Our target is the B5 domain of the phenylalanine-tRNA ligase beta subunit from Thermus thermophilus, part of the enzyme that attaches phenylalanine to its tRNA.

Here is its sequence: KPPEAIPFRPEYANRLLGTSYPEAEQIAILKRLGCRVEGEGPTYRVTPPSHRLDLRLEEDLVEEVARIQGYETIPL

The site has an acidic side, formed by Asp54, Glu59, Asp60, Glu63 and Glu64, with Arg52 nearby. Its other side is largely nonpolar, with Leu16, Leu17, Val62 and Tyr71 on helices and Ile74, Pro75 and Leu76 on a loop.

We start from this 84-residue minibinder: MEEIERAFYKLFGDSRIARLYFDFFMKLVNELSGSEEFKREVLEVIEILAEDPKELERLERRYKNDPKMMKILKAVRTIKERMQ

Modelled complex:
Amino acid sequence: KPPEAIPFRPEYANRLLGTSYPEAEQIAILKRLGCRVEGEGPTYRVTPPSHRLDLRLEEDLVEEVARIQGYETIPL
Amino acid sequence: MEEIERAFYKLFGDSRIARLYFDFFMKLVNELSGSEEFKREVLEVIEILAEDPKELERLERRYKNDPKMMKILKAVRTIKERMQ
């Protein structure tokens, strides 16, 4: 069964992480991971690749963005 | 260690992001002190907050002259604000 699209909000991701990642960079990361990204924002529809069964919620995508940007960029 | 983790997840939920913040939180704890006494005090604070998050203001007043515990409490407040 193909994975369902996940709503993804780059501004919400930054709020959750305390970061200021540009929207375009976040979207580019998801595309490099093999996701199909549809829409113009501020909410995108992100379809993960079929082999990524661990990507089901917006928070999963937020964590992947954080991982690729580098955890050291997250202020605490 | 597992006790702090359990209380932390009770306070913030058991989501993927909460697990990420737990890792950061424990790095902070270990950087501030290697002592078991400090870790026990952190555990007590997190357990209090897991039962009643409104206690955060009281704990901030109690520890206002303890720089290490204030850093812990500020981290908790930051995570709480981000996960709202």

The binder's second helix presents Arg16 to the acidic side, followed by Ile17, Leu20, Tyr21 and Phe24 along the nonpolar surface. Its fifth helix contributes Ala75, Thr78, Ile79 and Arg82. All the structures and binding effects we discuss are computed, and none has been measured. Each design is made from the best one so far, which we call the template, and compared with it.

We begin with phenylalanine in place of Arg82, which is predicted to destabilize the complex severely. The arginine lies against the target's Leu16, Leu17, Gly18 and Pro75, and hydrogen-bonds to the backbone of Leu17 and Pro75. A phenyl ring cannot donate those bonds, which may be why no reliable binding arrangement emerges.

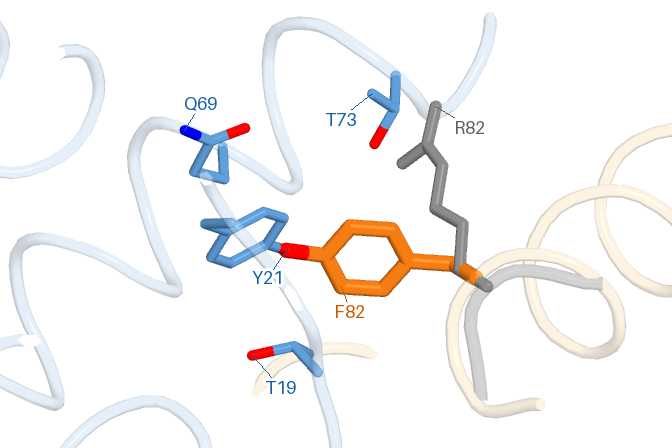
Phenylalanine (orange) in place of Arg82 (gray), with the old binder laid onto the new pose and target Thr19, Tyr21, Gln69 and Thr73 in blue. Here and below, any dashes link polar atoms that lie close in one sampled model; the description keeps to bonds found in a majority of the models.

Next come phenylalanine in place of Arg16 and isoleucine in place of Phe24. Predicted stability is about unchanged, so we keep the template. Position 16 gives up salt bridges to the target's Asp54, Asp60, Glu63 and Glu64 and simply rests against Glu63, while position 24 trades target Tyr71 for Leu76. Elsewhere some packing is lost, but binder Leu20 reaches target Ile74, and binder Tyr21 gains a hydrogen bond to the backbone of target Leu17. Gains may be offsetting losses.

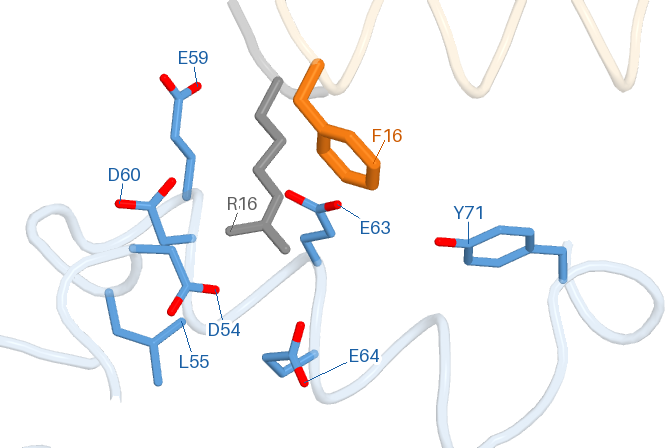
Phenylalanine in place of Arg16, with target Asp54, Asp60, Glu63 and Glu64.

With leucine in place of Ile17, we expect a much weaker binder. The isoleucine fits among the target's Leu16, Glu59, Val62 and Glu63. Leucine is the same size but branches farther from the backbone, so shape may matter here, although the new complex is too uncertain to show how.

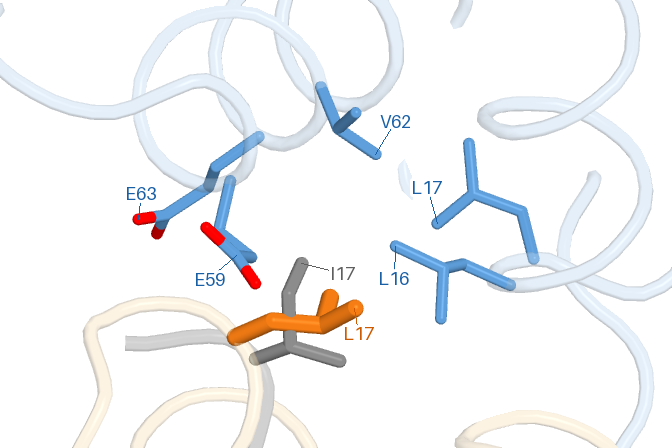
Leucine in place of Ile17, with target Leu16, Glu59, Val62 and Glu63.

Glycine in place of Ser15, together with asparagine in place of Glu81, is predicted to stabilize the complex. Ser15, in the loop before the second helix, hydrogen-bonds to target Glu59. Glycine only grazes that residue, but the backbone of binder Arg16 now bonds to it, perhaps because the loop can adjust more freely. Position 81, on the fifth helix, has no lasting target contact before or after. We cannot divide the credit, and both mutations enter the template.

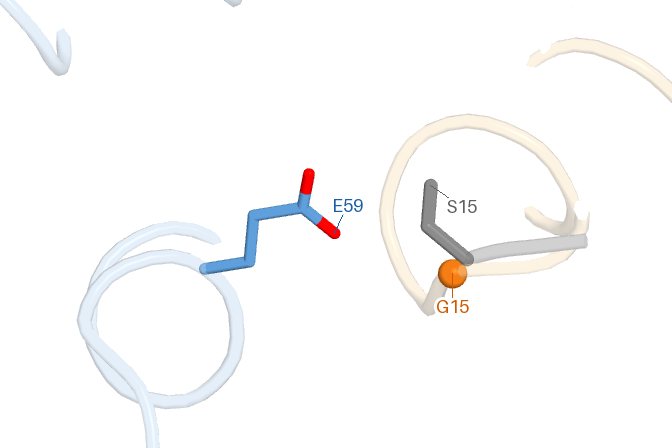
Glycine in place of Ser15, with target Glu59.

Now we put leucine in place of Phe24, and the design is expected to be a stronger binder. In the template, the ring touches the target's Tyr71, Ile74 and Leu76, whereas leucine keeps only Ile74. However, binder Leu20 now reaches Ile74 too, and binder Ala75 takes over from Thr78 against target Leu76. The smaller side chain may let its neighbors settle more comfortably. We carry Leu24 forward.

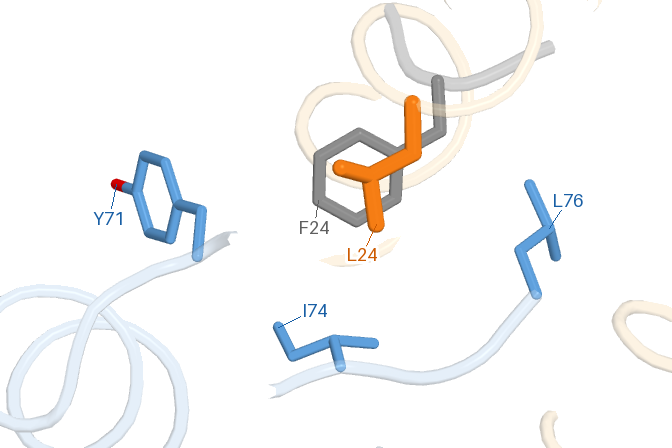
Leucine in place of Phe24, with target Tyr71, Ile74 and Leu76.

On the first helix, methionine in place of Phe12 is predicted to stabilize the complex slightly. Neither residue makes sustained contact with the target, and binder Ala75 loses its contact with target Leu76, so the interface does not explain the gain. Met12 joins the template.

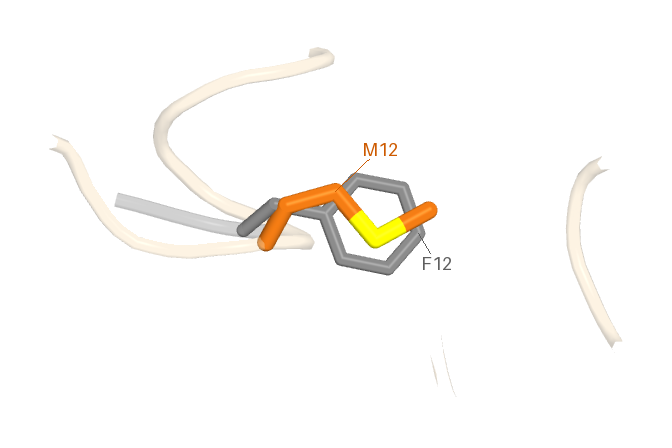
Methionine in place of Phe12, with no target residue close enough to draw.

Histidine in place of Gly15 and valine in place of Leu28 give what we expect to be a weaker binder. Histidine loses glycine's faint contact with target Glu59, while valine, on the second helix, brushes target Leu76 where leucine had no regular partner. New contacts from binder Leu20 to target Glu63 and from binder Gln84 to target Arg15 evidently do not compensate. Losing glycine's flexibility could be the cost, but so could valine's poorer fit to a helix.

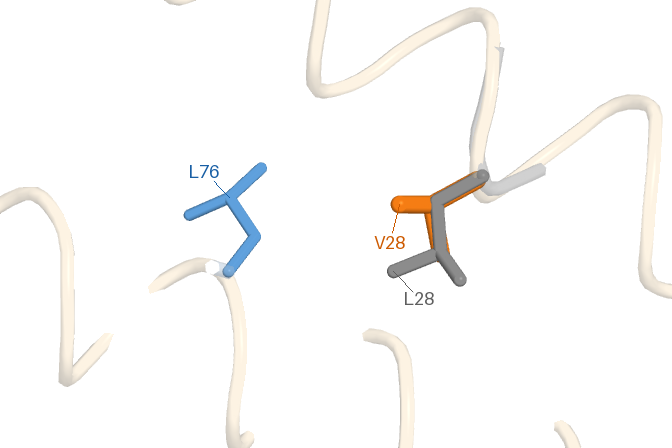
Valine in place of Leu28, with target Leu76.

We return to leucine in place of Ile17, now with alanine in place of Met83, and the pair is predicted to destabilize the complex. The new leucine gains the target's Leu17 but loses Glu63. Binder Arg16 exchanges its salt bridge to target Asp54 for one to Glu59, and binder Arg19 pairs with Glu63. Position 83 only skims target Leu16 either way. Given the earlier result, leucine is the likelier cause, though this design does not isolate it.

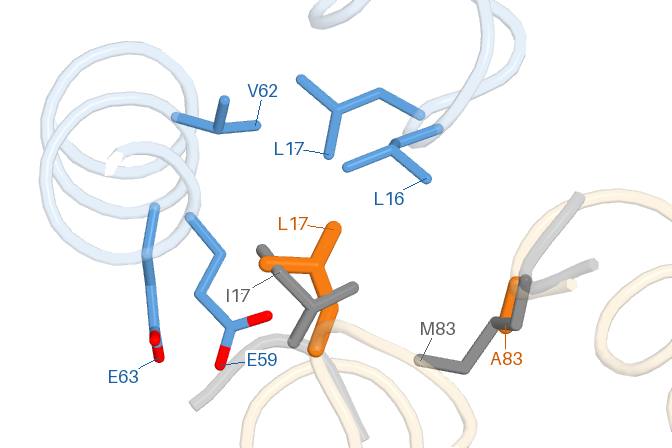
Leucine in place of Ile17 and alanine in place of Met83, with target Leu16, Leu17, Glu59, Val62 and Glu63.

Tryptophan in place of Tyr21 is expected to make a far weaker binder. The tyrosine hydrogen-bonds to the backbone of target Leu16 and Leu17 while leaning on Leu76. Tryptophan lies against the target's Leu17, Ile74 and Leu76 but makes neither bond, and binder Arg16 loses its salt bridge to target Asp60. Extra nonpolar contact seems a poor exchange for a well-placed hydroxyl.

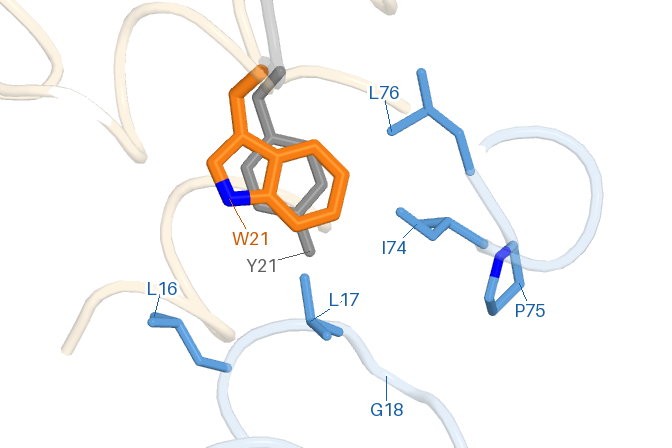
Tryptophan in place of binder Tyr21, with target Leu16, Leu17, Ile74 and Leu76.

For lysine in place of Leu24, the prediction is a less stable complex. Where leucine simply touches target Ile74, lysine also reaches Leu76 and hydrogen-bonds to the backbone of Tyr71 and Ile74. These added contacts do not account for the loss. One possibility is the cost of stripping water from a charge beside nonpolar residues.

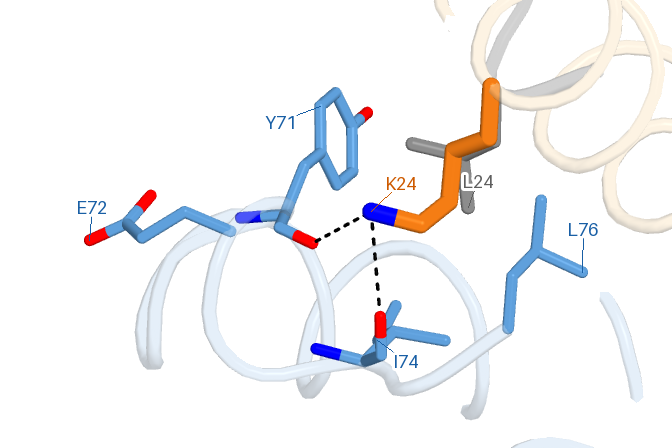
Lysine in place of Leu24, with target Tyr71, Glu72, Ile74 and Leu76.

One helical turn away, arginine in place of Leu20 is predicted to destabilize the complex. Leucine sits against the target's Tyr71 and Ile74. Arginine keeps Tyr71, hydrogen-bonds to it and forms a salt bridge with target Glu63, but it lets go of Ile74. Binder Arg16 also loses its own bridge to Glu63, suggesting that the arginines compete for a partner.

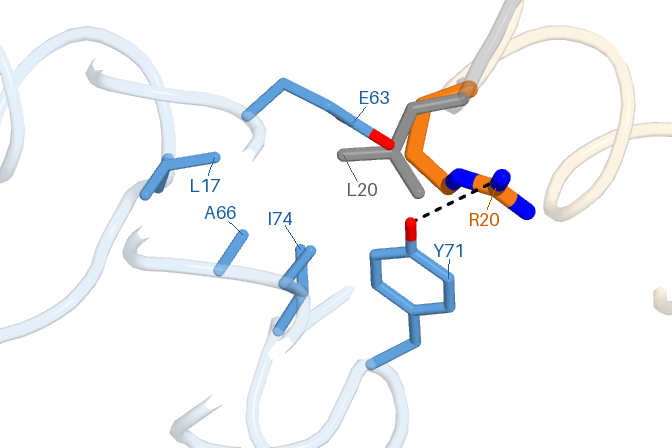
Arginine in place of Leu20, with target Glu63, Tyr71 and Ile74.

With asparagine in place of Arg16, we expect a slightly weaker binder. Hydrogen bonds to the target's Asp60 and Glu63 replace the salt bridges, and binder Ile17 loses contact with target Glu59. A neutral donor appears to recover much of what arginine offers.

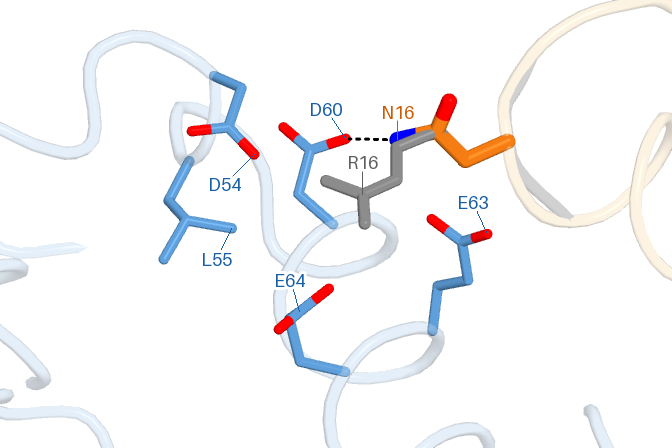
Asparagine in place of Arg16, with target Asp54, Asp60, Glu63 and Glu64.

Glutamate in place of Arg82 is predicted to destabilize the complex greatly, and the binder can no longer be placed with confidence. Arginine donates hydrogen bonds to the backbone of target Leu17 and Pro75. Glutamate, although polar, can no more do that than phenylalanine can, which suggests a common cause.

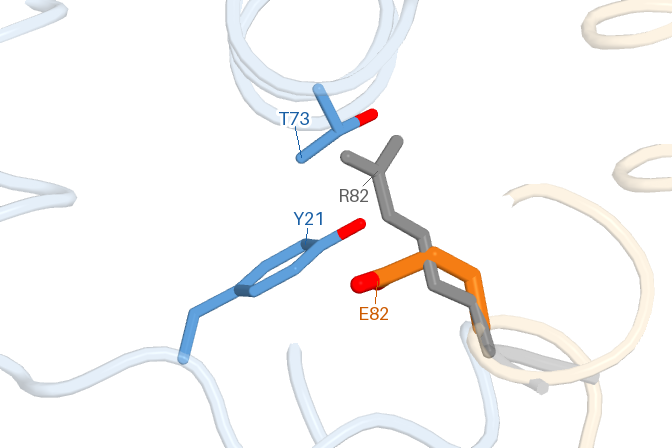
Glutamate in place of Arg82, with the old binder laid onto the new pose and target Tyr21 and Thr73 drawn.

The design with valine in place of Tyr21 is expected to be a much weaker binder. There is no dependable structure to read contacts from, but valine lacks both the reach and the hydroxyl that let tyrosine bond to the backbone of target Leu16 and Leu17. That fits what we saw with tryptophan.

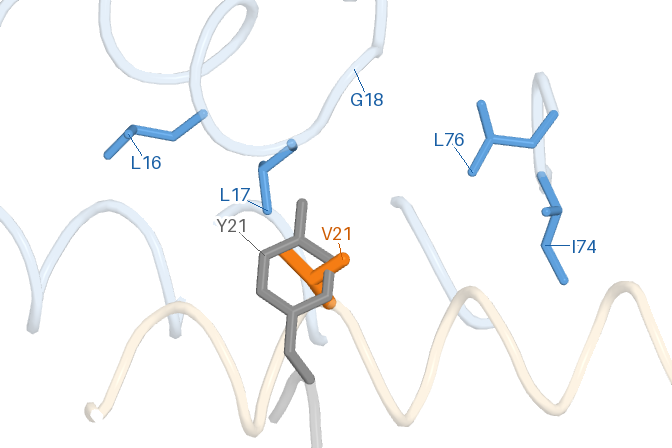
Valine in place of binder Tyr21, with target Leu16, Leu17, Gly18, Ile74 and Leu76.

Combining lysine in place of Arg16 with asparagine in place of Phe25 is predicted to destabilize the complex sharply. In the template, Arg16 bridges the acidic patch, while Phe25, also on the second helix, hardly reaches target Leu76. Phe25 might support the binder's own fold, but the new arrangement is uncertain, and this design alone cannot separate the mutations.

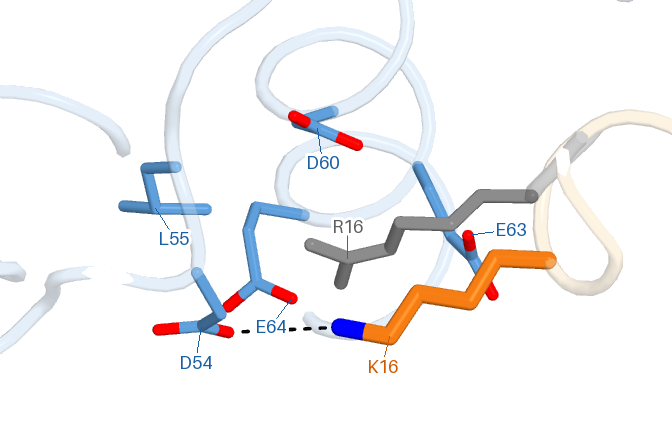
Lysine in place of Arg16 in the double mutant, with target Asp54, Asp60, Glu63 and Glu64.

Tyrosine in place of Arg16 leads us to expect a far weaker binder. The ring rests against the target's Asp60 and Glu63 without salt bridges, and binder Tyr21 loses its bond to the backbone of target Leu17. Lost charge cannot be the whole story, since asparagine costs little and phenylalanine was tolerated alongside Ile24 in an earlier template. That design gained the very Tyr21 bond lost here, which may help explain the difference.

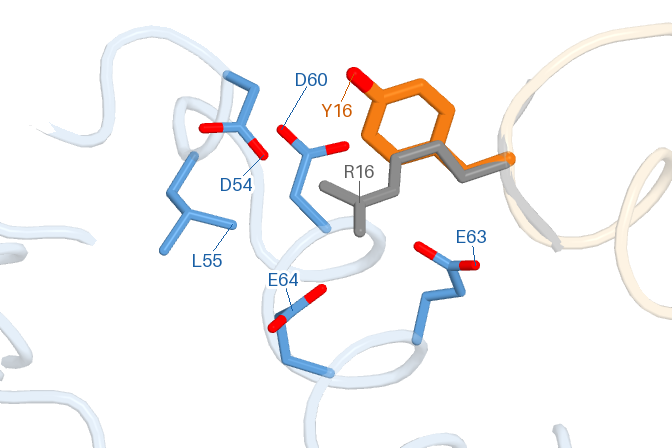
Tyrosine in place of Arg16, with target Asp54, Asp60, Glu63 and Glu64.

On its own, lysine in place of Arg16 leaves predicted stability essentially level, and the template stays. Of arginine's salt bridges, lysine retains the one to target Asp60, and it adds a hydrogen bond to the backbone of target Asp54. Binder Gln84 also gains a backbone hydrogen bond with target Arg15. This points to Asn25, alone or in combination with lysine, as the source of the earlier pair's large loss.

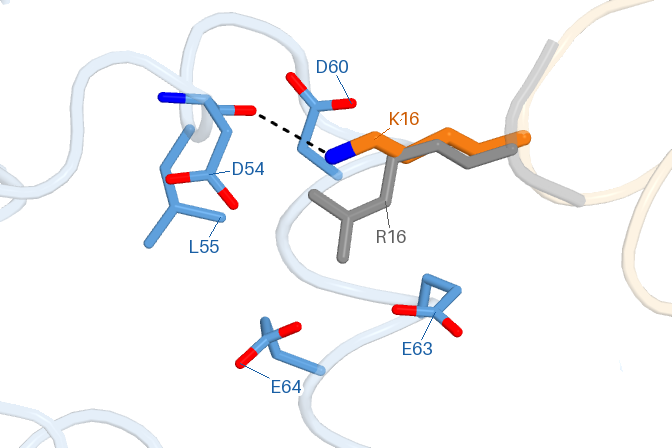
Lysine in place of Arg16, with target Asp54, Leu55, Asp60, Glu63 and Glu64.

The best design overall therefore has methionine in place of Phe12, glycine in place of Ser15, leucine in place of Phe24 and asparagine in place of Glu81. It is expected to be a much stronger binder than the start, and its interface is modelled with confidence.

Here is its sequence: MEEIERAFYKLMGDGRIARLYFDLFMKLVNELSGSEEFKREVLEVIEILAEDPKELERLERRYKNDPKMMKILKAVRTIKNRMQ

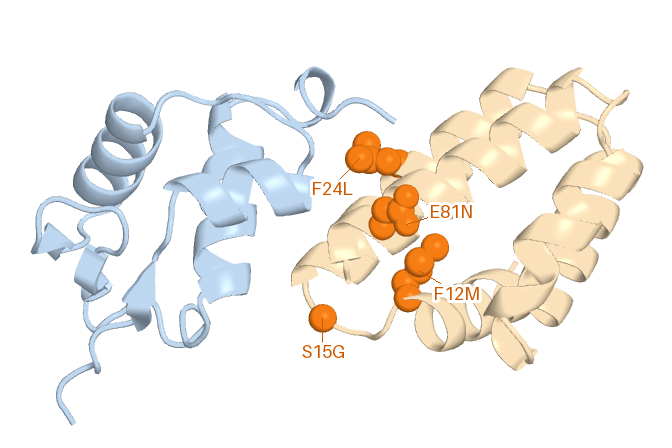
The whole final complex, with the target pale blue, the binder pale orange and the side chains that differ from the start as orange spheres.

So what does this target want? The predictions favor a binder that hydrogen-bonds to the exposed backbone around the target's Leu16, Leu17 and Pro75, using tyrosine at binder position 21 and arginine at 82. Around these they favor moderately sized nonpolar side chains: isoleucine at 17 and leucine at 20 and 24, with the untested Ile79 resting against target Leu76. Facing the acidic patch, position 16 does about equally well with arginine or lysine, and nearly as well with asparagine. Glycine at 15 with asparagine at 81 helps as a pair, and methionine at 12 adds a little.

The predictions argue against removing the hydrogen-bonding groups at 21 and 82, placing a positive charge at 20 or 24, using leucine at 17 or tyrosine at 16, and probably putting asparagine at 25. In these models, additional contacts often come with a weaker binder, so preserving the backbone hydrogen bonds and the nonpolar fit around them comes first.